User: The target is a DUF2267 domain-containing protein from Actinomycetota.

Target sequence: MRYQELLDEVRRAGVPEPVEVTVSAVLTALGEELPSGTAGYLAPNLPTEVGSRVRRRRPSDDEGAHMDRSRFLYRVAQRGGCEPDEAGERVRTVLTAVAHGVPDAVMVDVAVAVPEDLLDLIPAPPGRI

Starting minibinder: DELEEKLWEKLREIWRIQVKIAKVARRKGLPEDFIDDIWRIFYEAKDKAFDAVEKNTDEALEEAIEYLEEKIEFLEEILEDLENQ

All structures and binding outcomes here are predictions, with no measurements behind them.

The first candidate is K23→V. In binder helix 1, K23 rests against target V112 and hydrogen-bonds to the backbone of A111, V112 and V114. What would you expect this to do to binding?

Expert: Probably weaken it. No reliable bound pose emerges, likely because valine's short, nonpolar side chain cannot make those hydrogen bonds. The starting design remains the current lead.

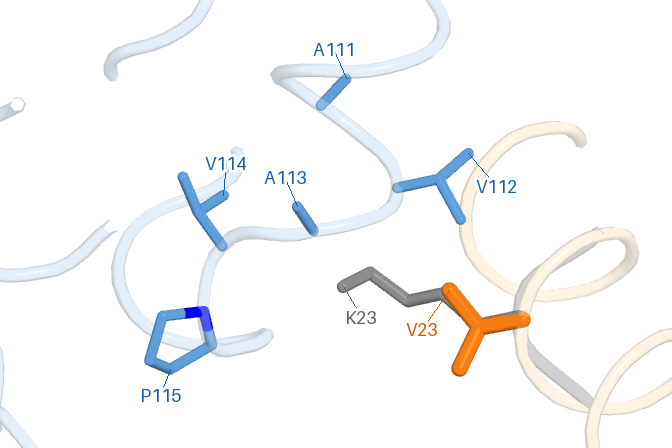
K23→V overlaid on the earlier pose near target A111 to P115, with the old side chain gray, the new one orange and target residues blue. Throughout, dashed lines are the polar contacts of just the one model drawn; the text goes by what most predictions agree on, which may be fewer bonds.

User: Binder R16, in helix 1, only grazes target L119 and D120. Does R16→E weaken binding?

Expert: Yes, it is predicted to, and the binder's placement becomes uncertain. A negative charge may be unwelcome beside target D120.

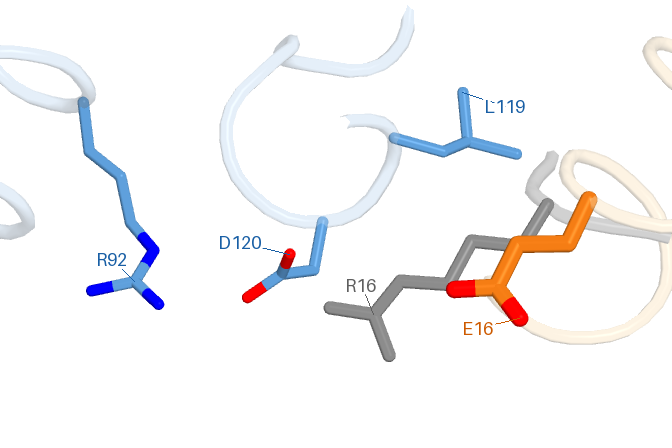
R16→E with target R92, L119 and D120.

User: Binder K23 bonds to the target backbone. In helix 2, Y43 brushes target D104, V108 and P125, while D47 has no lasting contact. Would K23→I/Y43→A/D47→E lose grip?

Expert: Yes, its modelled grip loosens, with no dependable pose. Losing the lysine's hydrogen bonds is a plausible cause, but the three changes cannot be separated here.

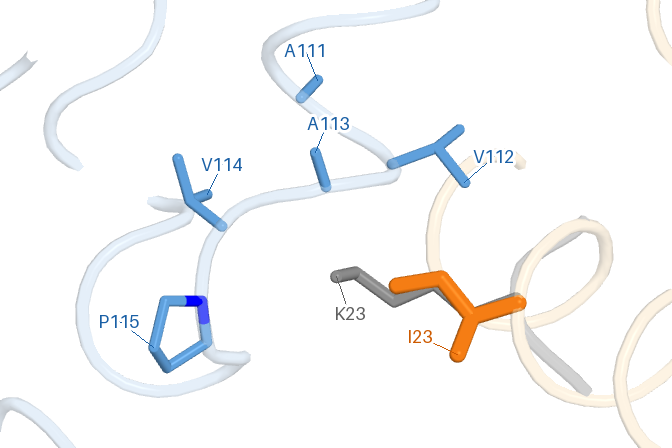
K23→I overlaid on the earlier pose near target A111 to P115.

User: Evaluate W15→L/K46→Y/D47→Y. Binder W15, in helix 1, lies against target V108, A111 and P123 to P125, and hydrogen-bonds to the I122 backbone. Binder K46, next to the unengaged D47, forms a salt bridge with target D104 and touches P126, bonding to its backbone.

Expert: Predicted affinity decreases, and no clear pose forms. Replacing two well-connected residues may cost both nonpolar and polar contacts, though no single change can be blamed.

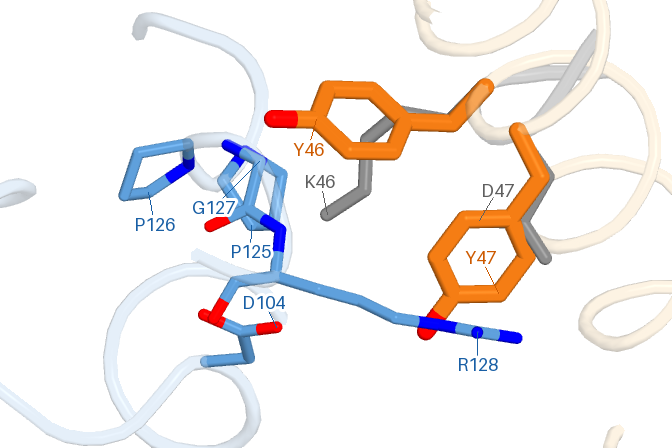
K46→Y/D47→Y overlaid on the earlier pose near target D104 and P125 to R128.

User: Take D47→Y alone, where the binder's aspartate has no steady partner. Is binding stronger or weaker?

Expert: Weaker, by prediction. The pose is uncertain, and the contacts do not explain why.

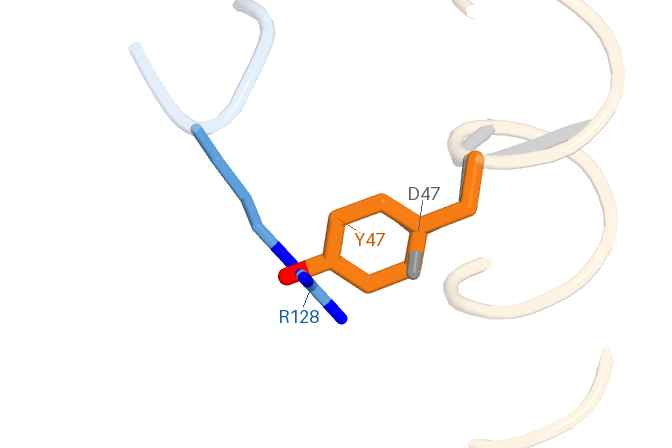
D47→Y overlaid on the earlier pose near target R128.

User: K23→I alone replaces the lysine bonded to target A111, V112 and V114. Should I expect binding to stay intact or change?

Expert: Expect a change for the worse, again without a settled pose. Isoleucine and valine both fall short, suggesting that this site needs lysine's reach and its hydrogen bonds to backbone carbonyls.

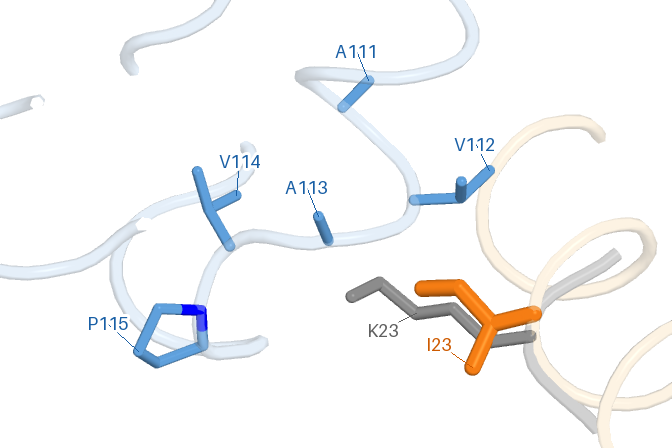
K23→I with target A111 to P115.

User: Binder W15 sits among target V108, A111 and P123 to P125 and bonds to I122. What would W15→Y do to binding?

Expert: Probably weaken it. With no trustworthy pose the reason is tentative, but tyrosine's hydroxyl may suit this largely nonpolar pocket poorly.

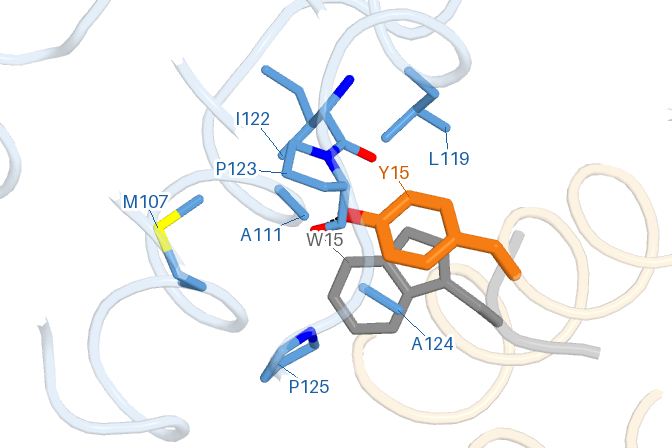
W15→Y with target M107, A111, L119 and I122 to P125.

User: Binder L11, in helix 1, makes no consistent target contact. Does L11→Y weaken binding?

Expert: No, predicted binding is far stronger. Y11 lies against target A124 and hydrogen-bonds to the P125 backbone. Binder K46 shifts its packing from target P126 to P125, and binder F42 loses target A124. Tyrosine likely helps by reaching the target's terminal loop with both a ring and a hydrogen-bonding group. This candidate becomes the current lead.

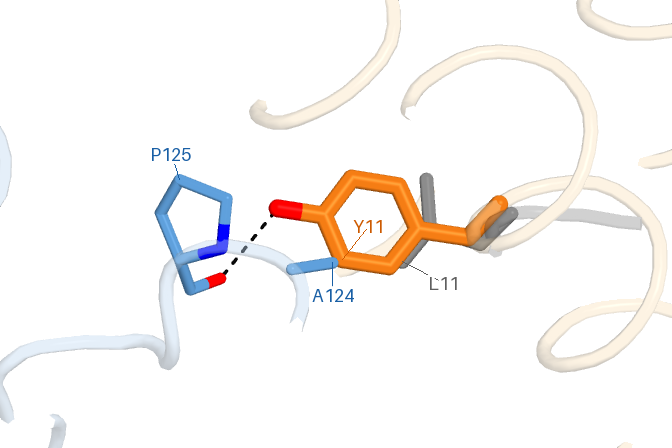
L11→Y with target A124 and P125.

User: Binder R12 and Q18, in helix 1, lack steady contacts, while F50 in helix 2 rests on target P126 and G127. Would R12→E/Q18→N/F50→E lose grip?

Expert: No, its modelled grip tightens. E50 meets target G127 and R128 and hydrogen-bonds to the R128 backbone. E12 skims target P123 and A124, and N18 stays unengaged. Binder W8 and Y43 gain contacts with target G127 and D104 respectively, and binder K46 bonds to the target's P126 backbone. E50's hold on the loop may contribute, but this candidate does not isolate it. All three changes join the current lead.

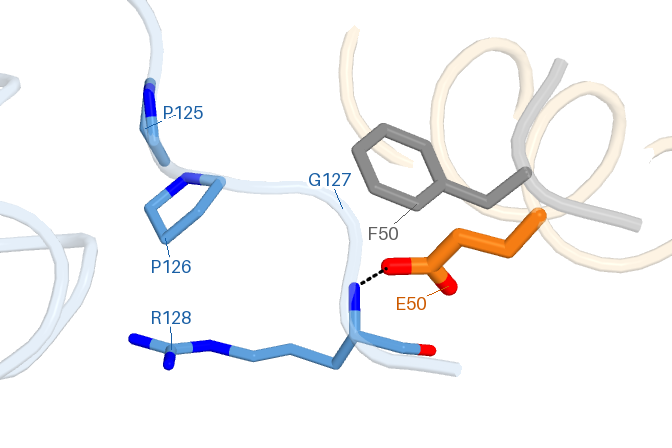
F50→E with target P125 to R128.

User: Evaluate E12→M/F42→Q/Y43→K. Binder E12 skims target P123 and A124, while in helix 2, F42 touches target P125 and Y43 touches target D104.

Expert: Computed affinity decreases sharply. M12, Q42 and K43 contact target A124, I129 and R128 respectively. Binder R16 and W39 pick up target D120 and I129, and binder R26 forms a salt bridge with target D109. However, binder Y11 and K23 lose their hydrogen bonds to target P125 and A111, and binder W8 loses target G127. The loop seems to rearrange at the expense of more valuable contacts, though which change is responsible is unclear.

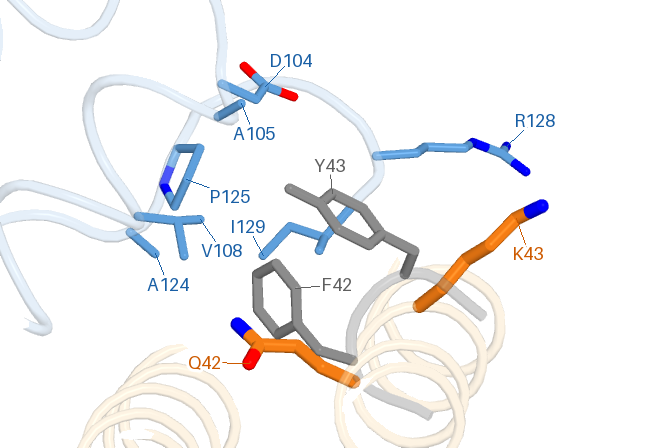
F42→Q/Y43→K with target D104, V108, P125, R128 and I129.

User: Binder E83, in helix 3, has no regular target partner. Is binding stronger or weaker with E83→R?

Expert: Neither; the predictions are about equal. R83 forms a salt bridge with target E116, while binder Y43 loses target D104. The bridge may add little because water competes for both charges. The change is not kept.

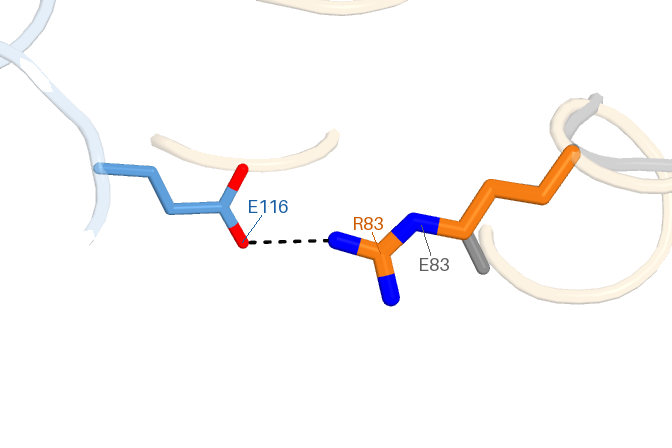
E83→R with target E116.

User: Binder K20, in helix 1, lies against target E116 and L119. Should K20→E leave binding intact or change it?

Expert: It is predicted to change it for the worse. E20 puts a negative charge close to target E116, so repulsion is the likely cause.

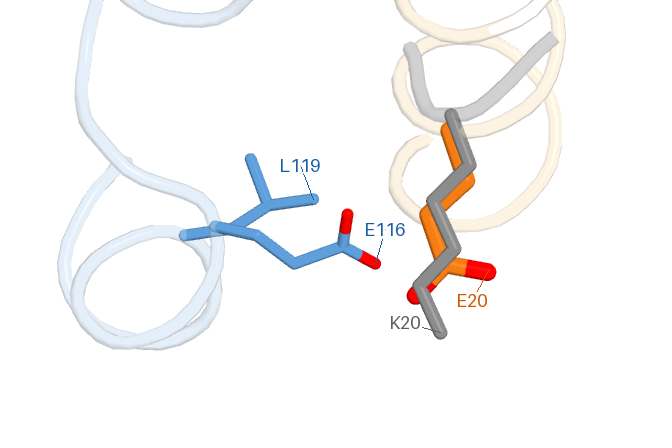
K20→E with target E116 and L119.

User: Binder W15 still contacts target V108, A111 and P123 to P125 and bonds to I122. What would you expect from W15→F, if anything?

Expert: Probably nothing. F15 keeps the nonpolar contacts without the hydrogen bond. Binder E12 now touches target A124 and bonds to its backbone, while binder Y43 loses target D104. A nonpolar aromatic ring appears sufficient, although the tyrosine candidate comes from an earlier lead and is not directly comparable. The current lead keeps W15.

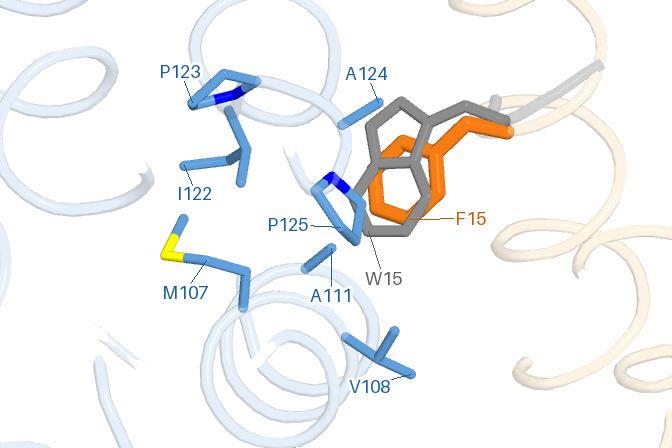
W15→F with target M107, V108, A111 and I122 to P125.

User: Binder E54, in helix 2, has no persistent target contact. Does E54→K weaken binding?

Expert: No, it strengthens predicted binding. Binder K54 and E50 both gain contact with target I129, while binder Y43 loses target D104. Lysine's long chain probably helps hold the end of the loop, and its charge may suit the chain's terminal carboxylate. This becomes the current lead.

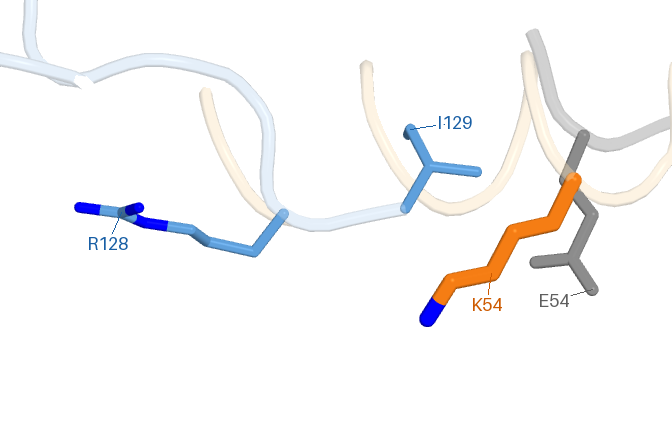
E54→K with target R128 and I129.

User: Binder E4, early in helix 1, does not engage the target. Would E4→I lose grip?

Expert: No, its expected grip stays about the same. I4 also makes no steady contact, so the position is probably too distant to matter. E4 stays.

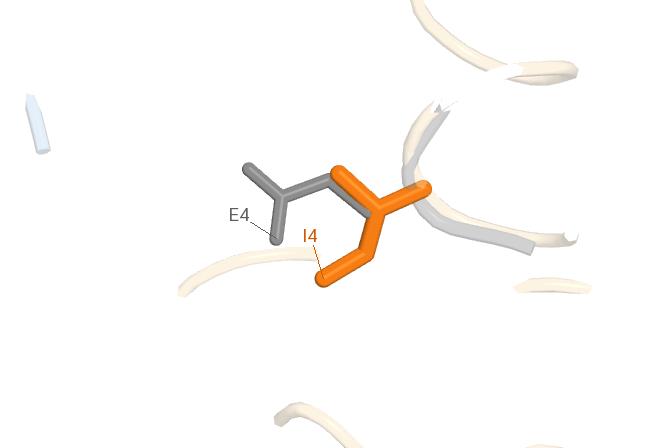
E4→I, with no target residue near enough to draw.

User: Evaluate the reversion E50→F. Binder E50 now lies along target G127, R128 and I129 and bonds to the R128 backbone.

Expert: Predicted affinity decreases. F50 touches only target P126. Binder Y43 regains target D104, but binder W8, K46 and V53 lose target G127, P125 and I129 respectively. This single change supports a role for E50 itself, probably through a backbone bond that phenylalanine cannot make. E50 stays.

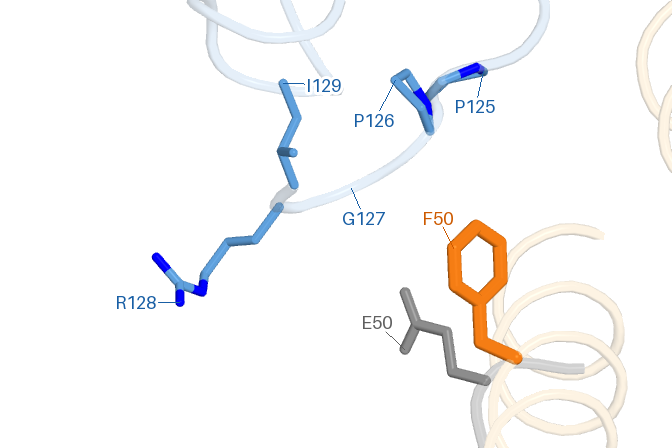
E50→F with target P125 to I129.

User: Binder R16 now only brushes target L119. Is binding stronger or weaker with R16→K?

Expert: Neither; it is computed to be about equal. K16 rests against target D120. Given the earlier glutamate result, either positive residue seems acceptable near this aspartate, whereas a negative one does not. The current lead keeps R16.

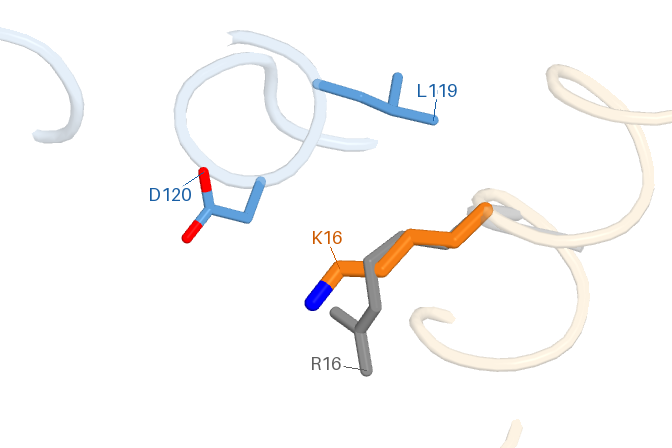
R16→K with target L119 and D120.

User: Which design is best overall?

Expert: The one carrying L11→Y/R12→E/Q18→N/F50→E/E54→K. It is predicted to bind far better than the start, with a confidently modelled interface.

Final sequence: DELEEKLWEKYEEIWRINVKIAKVARRKGLPEDFIDDIWRIFYEAKDKAEDAVKKNTDEALEEAIEYLEEKIEFLEEILEDLENQ

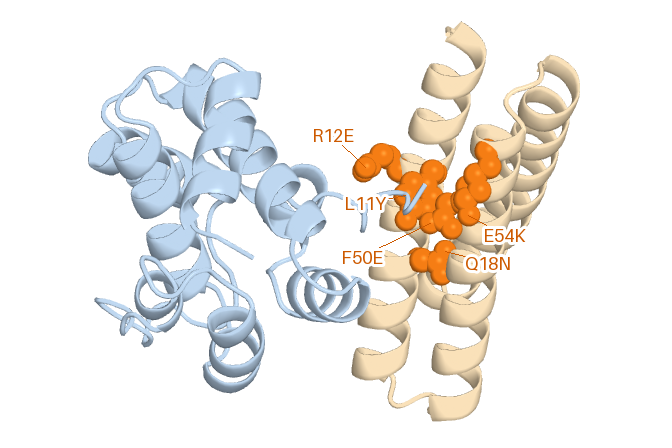
The final complex, with the target pale blue, the binder pale orange and side chains that differ from the start as orange spheres.

User: What does this target want from a binder?

Expert: The predictions favor a nonpolar center surrounded by hydrogen bonds to the target backbone. At the center, binder position 15 takes tryptophan or phenylalanine. Together with binder V19, W39 and F42, it covers target V108, A111, V112, L119 and P123 to P125. On one side, binder K23 bonds to the backbone of target A111, V112 and V114. On the other, binder K46 pairs with target D104 and bonds to P126.

The predicted gains lie along the target's terminal loop, A124 to I129. There the binder benefits from tyrosine at 11 and glutamate at 50, each bonding to backbone, and lysine at 54 against the last residue.

The predictions disfavor branched nonpolar residues at binder position 23, phenylalanine at 50, and negative charges at 16 and 20, near target D120 and E116. Tyrosine at binder position 15 or 47 also fares poorly, at least in the starting design, and new contacts appear to be a poor trade when they cost existing backbone hydrogen bonds.